Engineer: The target is cytochrome b-c1 complex subunit 7, from Dikarya: MSAPHFASFIIKRPWLYRVFEPISKWYTNAAGYRKLGLKADDLIPEESDIVLQALKRLPPKEAYDRIFRIRRAVQCSVSHQLLPREEQTKPEEDVEYLGPIIREIEAEAKERADLESLSIKKRH

The starting binder is a nanobody: QVQLQESGGGLVQAGGSLRLSCAASRSDFSILLSNWYRQPPGMQRELVATIVGATNTEYADSVKGRFTISRDRARNTVYLQMNSLKPEDTGVYYCNALLVNRPTFELHDYWGQGTQVTVSS

The two are predicted to dock like this:
């Protein structure tokens, strides 16, 4: 299963967009994010408190590198260009670096909720 | 279909302030990063400010210290607070954002239609 496993894609310059309208409207999901130098975990939205907590737990170098990758992807997106092939994310580099931390925090939240449900009563 | 809606532009005297807003029309799309660009009269569009995620920001030297980009996660909205405005800040301001469709991890960039900012001397 090749297509659904890969999210994203990228777009070229605006004037090329007029020539390739169907392609630009349909950003392929075949690991297109890797062509912008991103990792899959870079795409996790920073919208929940759990994700924000997870980001704070990243080692400093990983946190810096993540921001660098996203900013570089911005440059590619704005200019509608891909990274040179040698700079694109390789499959072996696309490691799950944030998901495990998120799952740790979710597990901690569940354990806390379970303990609070066992607290006596006060629940009145 | 997702759209970006810009607001907050207008006419203001030098030294004044404006706040631009850029909102995504759909809540199932998340903003990964957002940019504000401006196009001064007769000139090319230039990057003004970038925000990555919730708090990581970067600014063009010409606006650093005067402009602040920020994000309201609850409203899926990005703001550009523009203080101490100068006549050279005049131009059409465009919002641009990379959005993530959370279920599919699809990325797509969208542009707003632009909002005019005019700073009179």

How does it sit?

Analyst: All structures here are predictions, and every gain, loss or tie is likewise computed rather than measured. Numbering runs sequentially along each chain, with no antibody scheme.

The binder's Leu33 in CDR1 and Val52 in CDR2 lie against a target helix around Ile70, while its Asn56 and Glu58 make polar bonds to target Arg71. Binder Leu32, Phe105 and Leu107 gather around target Leu43. At an acidic stretch of the target, binder Ser30 and Arg102 engage Glu47, and framework Arg73 pairs with target Asp49.

Engineer: What does Asp109→Trp in CDR3 do?

Analyst: It ranks worse than the start. The aspartate only grazes target Tyr27, Ser77 and His80, and with tryptophan the binder has no reliable placement. The large ring may be hard to fit here.

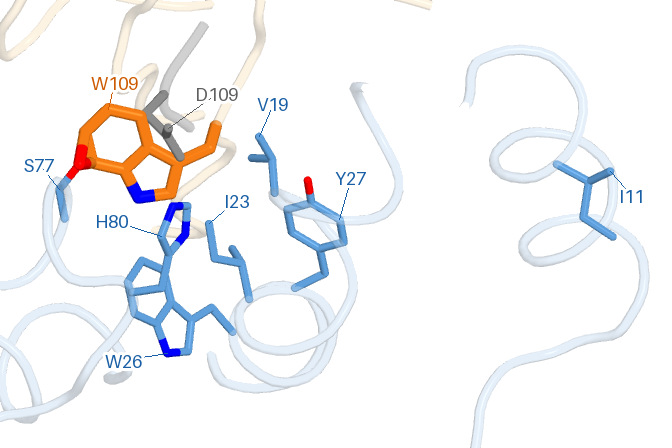
Asp109→Trp, with the old side chain gray, the new one orange, and target residues including Trp26, Tyr27, Ser77 and His80 blue. Each close-up shows one of several predicted models, with close polar atoms joined by dashes; some don't hold up in repeat predictions, and the text doesn't count them.

Engineer: And Leu32→Tyr in CDR1, with Thr104→Phe and Leu107→Ala in CDR3?

Analyst: That variant is computed to be unfavorable. Both leucines originally touch target Leu43, and Leu107 also meets target Tyr33, while Thr104 has no lasting partner. The new arrangement is uncertain, so disrupted hydrophobic packing is only an inference.

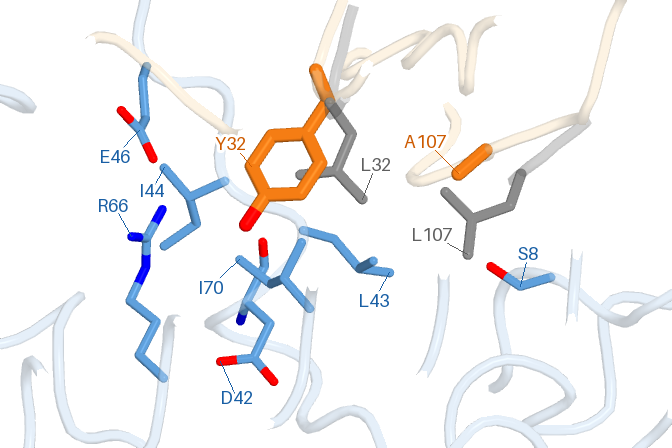
Leu107→Ala and Leu32→Tyr, laid onto the earlier pose near target Asp42, Leu43 and Ile70.

Engineer: How about Leu32→Ile and Leu33→Lys in CDR1, plus Gly53→Thr in CDR2?

Analyst: By the model, it is less likely to bind, and no dependable complex emerges. In the start, Leu32 meets target Leu43, Leu33 covers target Ile70 and Val74, and Gly53 skims target Glu46. Lysine could put a charge on a greasy surface, or threonine could crowd the glycine's place; the effects cannot be separated.

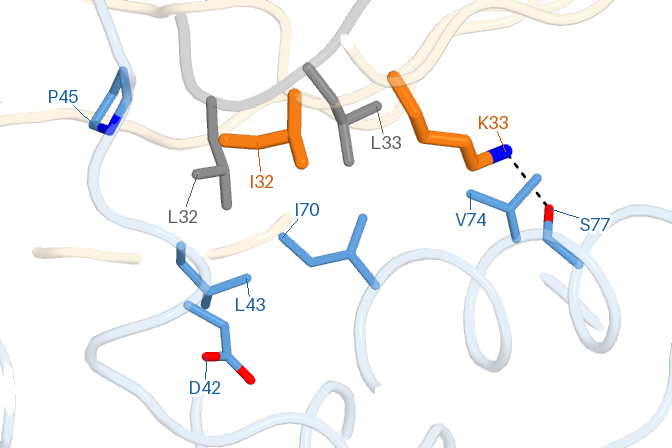
Leu33→Lys and Leu32→Ile beside target Leu43, Ile70 and Val74.

Engineer: What comes of Val52→Thr alone, in CDR2?

Analyst: It ranks about the same, so the start remains the running best. Valine rests on target Ile70 and Arg71; threonine, in a shifted pose, rests on target Ile67 and Ile70. Their similar branched shapes may explain why the hydroxyl is tolerated.

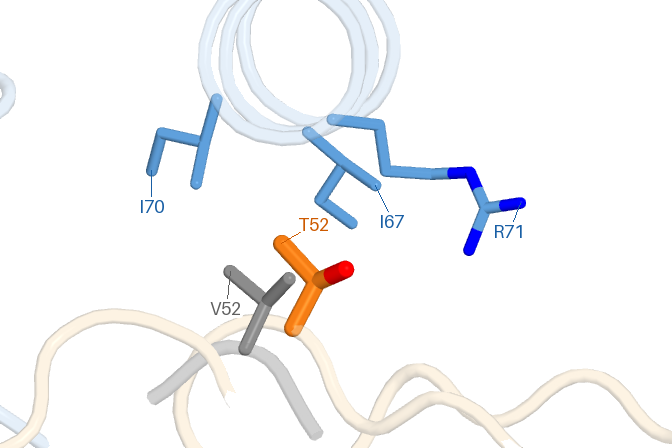
Val52→Thr with target Ile67, Ile70 and Arg71.

Engineer: Suppose CDR3 takes Val100→Leu, Thr104→Ala and His108→Leu.

Analyst: The variant ranks worse. Beforehand, His108 lies against target Tyr27, Val100 brushes target Leu43, and Thr104 holds nothing steadily. Losing the histidine's ring contact might matter, but the model cannot place this variant well enough to tell.

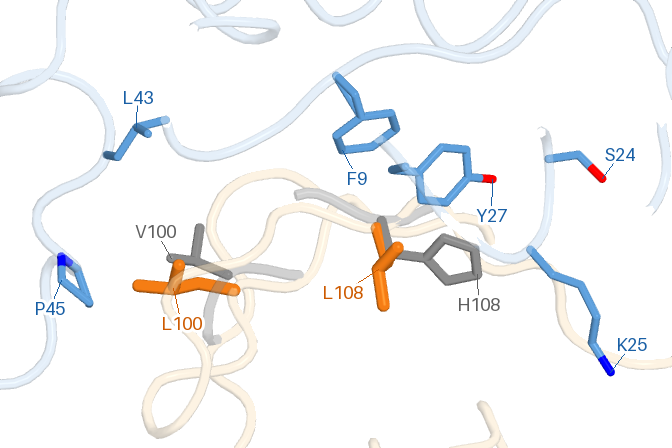
His108→Leu and Val100→Leu, overlaid on the earlier pose near target Tyr27, Leu43 and Pro45.

Engineer: What about Asn56→Arg in CDR2, with Arg102→Thr and Leu107→Phe in CDR3?

Analyst: Together they are computed to be unfavorable, leaving the docking unresolved. Asn56 normally hydrogen-bonds to target Arg71, Arg102 forms a salt bridge with target Glu47, and Leu107 contacts target Tyr33 and Leu43. Bringing two arginines together while removing a charge pair plausibly spoils the electrostatic match, and the phenylalanine may contribute.

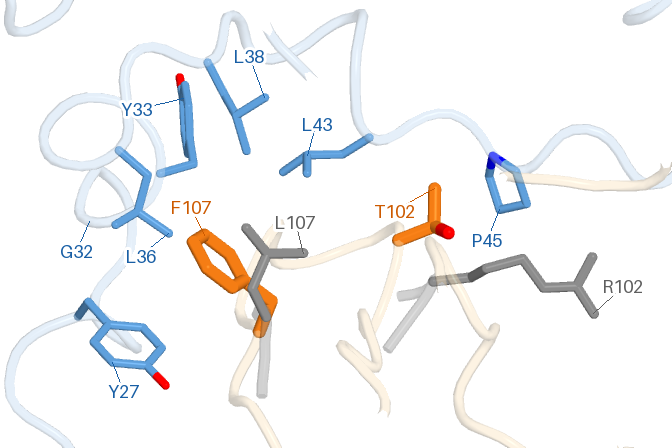
Leu107→Phe and Arg102→Thr near target Tyr33, Leu43 and Pro45.

Engineer: And Phe105→Arg in CDR3?

Analyst: It ranks better and becomes the running best. Arginine leans on target Leu43 as phenylalanine does, but the pose moves and binder Leu32 gains contact with target Ile70. Its long carbon stem may preserve the packing while its charge suits this acidic region, although no new salt bridge appears.

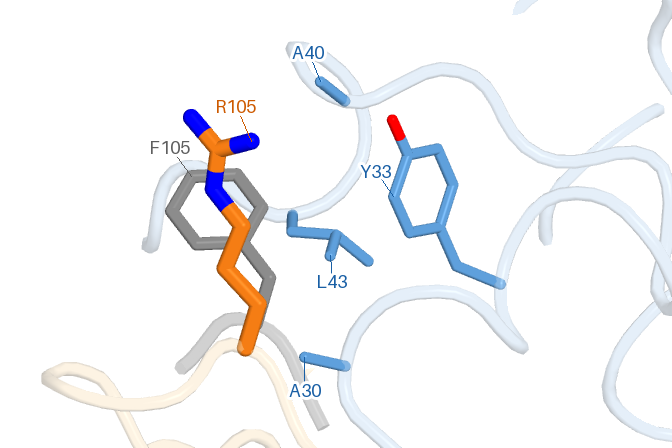
Phe105→Arg, with the old binder laid onto the new pose, by target Tyr33, Ala40 and Leu43.

Engineer: With Arg105 carried forward, what does Ala54→Leu in CDR2 give?

Analyst: It is computed to be roughly neutral and is not kept. The backbone hydrogen bond to target Glu46 persists, and leucine reaches target Leu52. However, the binder shifts and its His108 leaves target Tyr27, perhaps cancelling the gain.

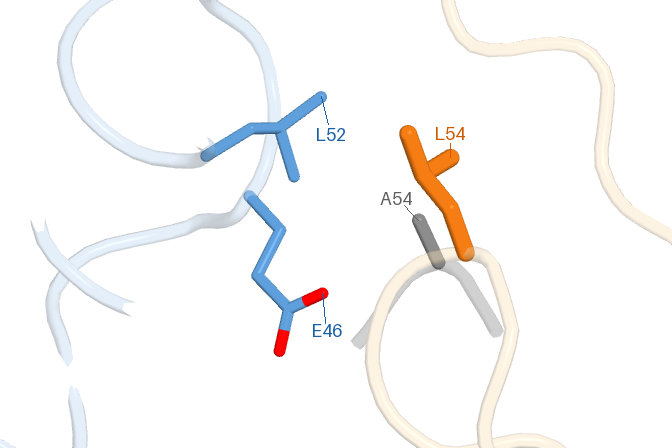
Ala54→Leu next to target Glu46 and Leu52.

Engineer: Take Ala54→Tyr and Glu58→Tyr in CDR2, with Glu106→Trp in CDR3.

Analyst: That ranks far worse, with no trustworthy pose. In the running best, Ala54 bonds through its backbone to target Glu46, Glu58 forms a salt bridge with target Arg71, and Glu106 touches target Asn29. The missing bridge is a reasonable suspect, but so is the added aromatic bulk.

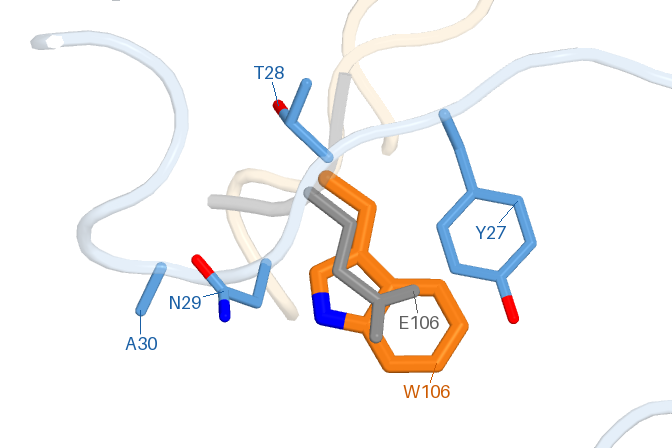
Glu106→Trp alongside target Tyr27, Thr28, Asn29 and Ala30.

Engineer: How does Leu32→Met in CDR1 fare with Arg105→Ala and Tyr110→Phe in CDR3?

Analyst: The model finds it less likely to bind and cannot settle its position. Before the replacements, Leu32 sits on target Ile70 and Arg105 on target Leu43, while Tyr110 has no consistent contact. Alanine may be too short to stand in for arginine, though nothing isolates that effect.

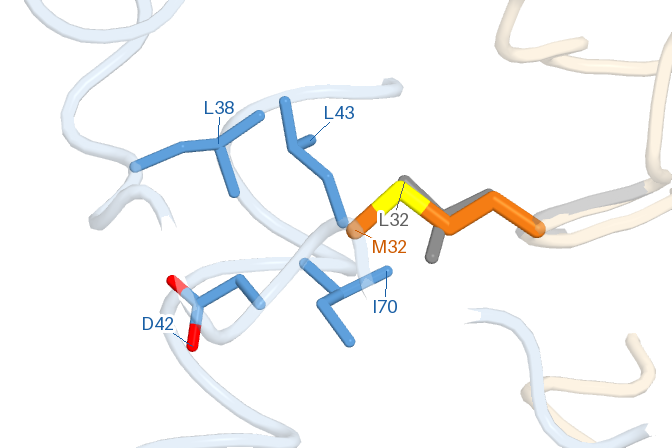
Leu32→Met, superimposed on the earlier pose beside target Leu38, Leu43 and Ile70.

Engineer: What of Asn56→Gln by itself, in CDR2?

Analyst: This replacement is computed to be unfavorable. Asparagine touches target Ile67 and hydrogen-bonds to target Arg71, whereas glutamine yields no clear binding mode. Since the amide survives and only moves one carbon farther out, reach probably matters here.

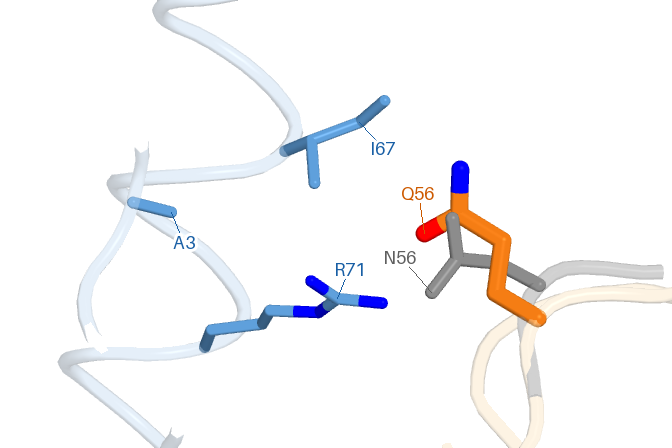
Asn56→Gln with target Ala3, Ile67 and Arg71.

Engineer: And Leu107→Phe in CDR3, this time alone?

Analyst: It ranks worse. In the running best, leucine contacts target Tyr33, Leu36 and Leu43 and shares a backbone hydrogen bond with target Thr28. Phenylalanine adds target Gly32 but gives up that bond and Leu43.

As the pose shifts, binder Leu32 trades target Ile70 for Leu43, binder Leu33 loses target Arg71, and binder Val100 loses target Leu43. The rigid ring seems to fit only at its neighbors' expense.

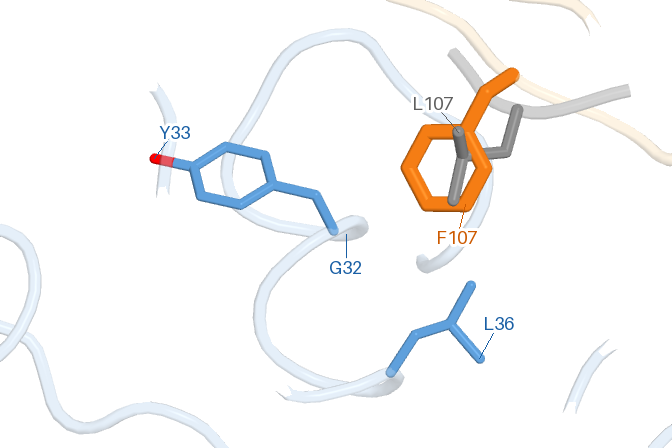
Leu107→Phe, with the old binder laid onto the new pose, near target Gly32, Tyr33 and Leu36.

Engineer: What happens with Asp109→Leu in CDR3?

Analyst: By the model, the variant is far more likely to bind, and it becomes the running best. Aspartate at this stage touches target Trp26 and Ser77, with a backbone hydrogen bond to that tryptophan. Leucine instead lies against target Ser77 and Val78. This end of the helix apparently suits a medium-sized nonpolar side chain over a charge or the earlier, bulkier tryptophan.

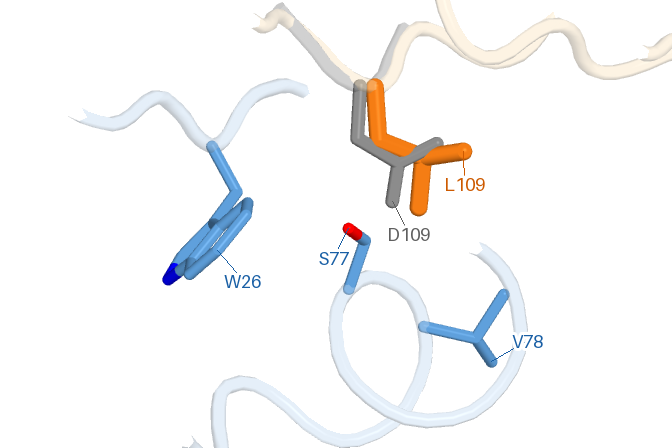
Asp109→Leu beside target Trp26, Ser77 and Val78.

Engineer: On top of Arg105 and Leu109, consider Ala54→His in CDR2 with Thr104→Trp and Leu107→Val in CDR3.

Analyst: The ranking hardly moves, so none is retained. His54 preserves the backbone bond to target Glu46, and position 104 still finds no stable partner. The pose shifts, with position 107 moving from target Tyr33 to target Leu38 and Leu43, possibly an even exchange of hydrophobic contacts.

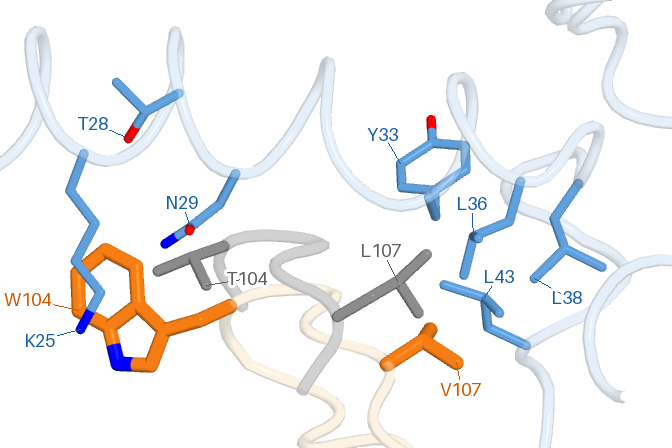
Leu107→Val and Thr104→Trp near target Asn29, Tyr33, Leu38 and Leu43.

Engineer: How does Gly53→His in CDR2 compare?

Analyst: It is computed to be strongly unfavorable. Glycine scarcely reaches target Glu46, whereas histidine packs against and hydrogen-bonds to target Glu46 and Arg66. Those added contacts do not explain the drop. The loop may need glycine's small size or backbone freedom.

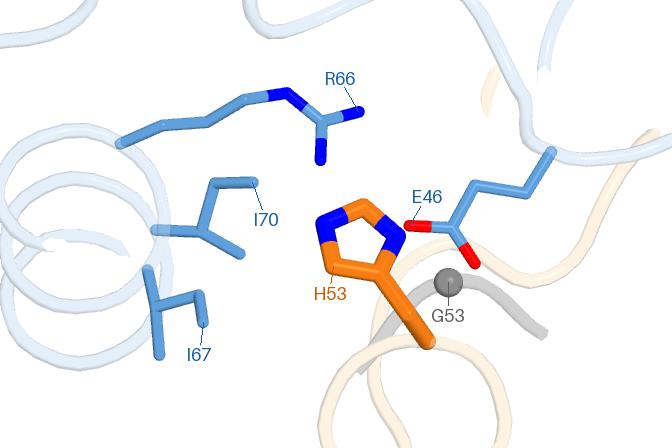
Gly53→His among target Glu46, Arg66, Ile67 and Ile70.

Engineer: And Glu58→Leu in CDR2, with Leu98→Pro and Leu109→Gly in CDR3?

Analyst: This variant ranks far worse, and its geometry is uncertain. It removes the side chains behind Glu58's salt bridge to target Arg71, Leu98's contact with target Ala73 and Val74, and Leu109's with target Ser77 and Val78. All face the same helix, so the losses may compound, and proline could also distort the base of CDR3.

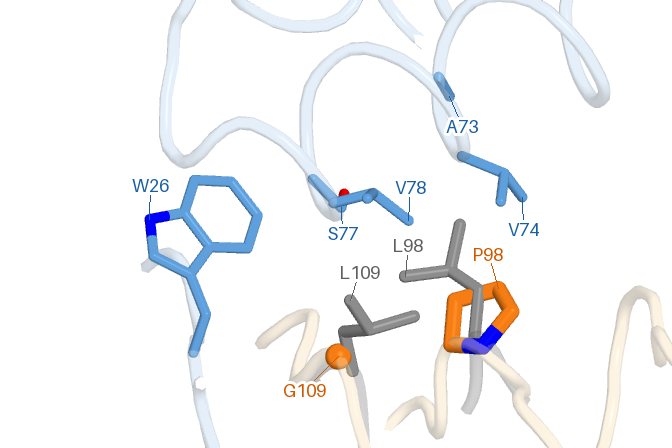
Leu109→Gly and Leu98→Pro, placed on the earlier pose by target Ala73, Val74, Ser77 and Val78.

Engineer: What about Leu33→Ala in CDR1, Ala54→Leu in CDR2 and Leu98→Phe in CDR3?

Analyst: The combination is computed to be strongly favorable and becomes the running best. Phe98 keeps the leucine's contacts with target Ala73 and Val74 and extends to target Leu36, Leu38 and Ser77. Where Leu33 presses on target Ile70, Arg71 and Val74, alanine only brushes the isoleucine and valine. Leu54 keeps the backbone bond to target Glu46 and adds packing there and on target Leu52. Binder Leu32 moves from target Ile70 to Leu43.

The smaller residue at 33 may make room for the ring to fill a hydrophobic patch. No single replacement can take the credit, though, and Ala54→Leu alone is neutral in the earlier variant.

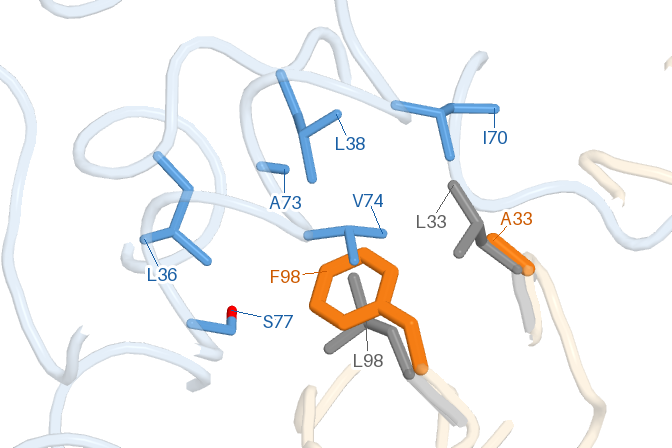
Leu98→Phe and Leu33→Ala, with the old binder laid onto the new pose, near target Leu36, Leu38, Ile70 and Val74.

Engineer: From there, what does Glu106→Gln in CDR3 do?

Analyst: It ranks about level, and the running best stands. Glutamate lightly touches target Thr28, while glutamine rests on target Asn29. The charge here seems to matter little.

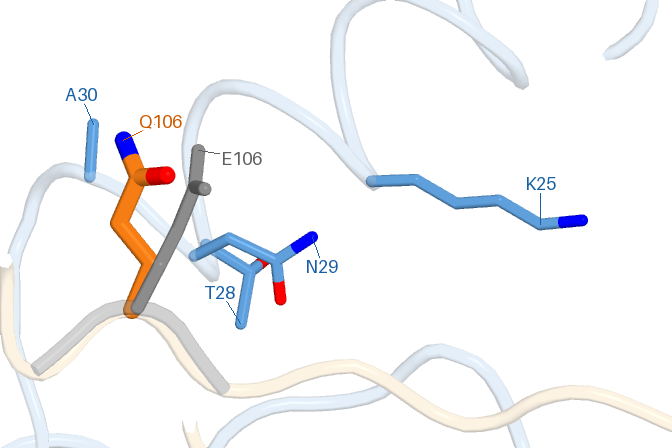
Glu106→Gln with target Lys25, Thr28, Asn29 and Ala30.

Engineer: Which design is best overall?

Analyst: The one carrying Leu33→Ala, Ala54→Leu, Leu98→Phe, Phe105→Arg and Asp109→Leu. It ranks far better than the start, with a confidently predicted interface. Its sequence is: QVQLQESGGGLVQAGGSLRLSCAASRSDFSILASNWYRQPPGMQRELVATIVGLTNTEYADSVKGRFTISRDRARNTVYLQMNSLKPEDTGVYYCNAFLVNRPTRELHLYWGQGTQVTVSS

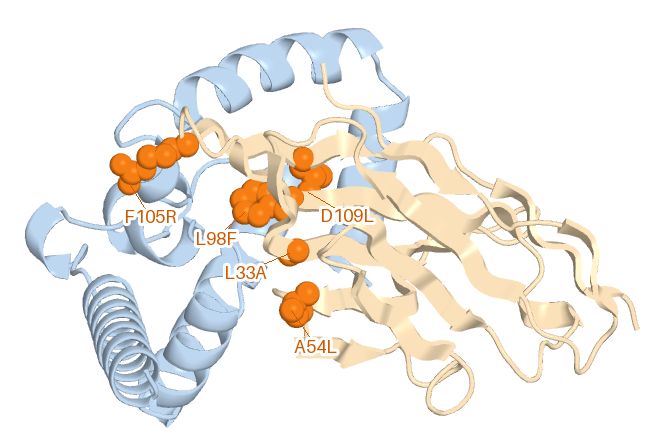
The whole final complex, with the target pale blue, the binder pale orange, and side chains that differ from the start as orange spheres.

Engineer: So what does this target want from a binder?

Analyst: The predictions favor hydrophobic packing from CDR3: leucine at 109 against target Ser77 and Val78, an aliphatic residue at 107 near target Tyr33 and Leu43, and phenylalanine at 98 spanning target Leu36, Leu38 and Val74, accompanied by binder Ala33 and Leu54. At 105, beside target Leu43, they prefer arginine to phenylalanine.

Around that core, the best-ranked designs keep matched polar partners: binder Asn56 and Glu58 for target Arg71, binder Ser30 and Arg102 for target Glu47, and binder Arg73 for target Asp49.

Single replacements argue against histidine in place of binder Gly53, a longer amide at 56, phenylalanine at 107 and tryptophan at 109. Combined replacements suggest, less firmly, that the salt bridges should stay and that charge should be kept off target Ile70 and Val74.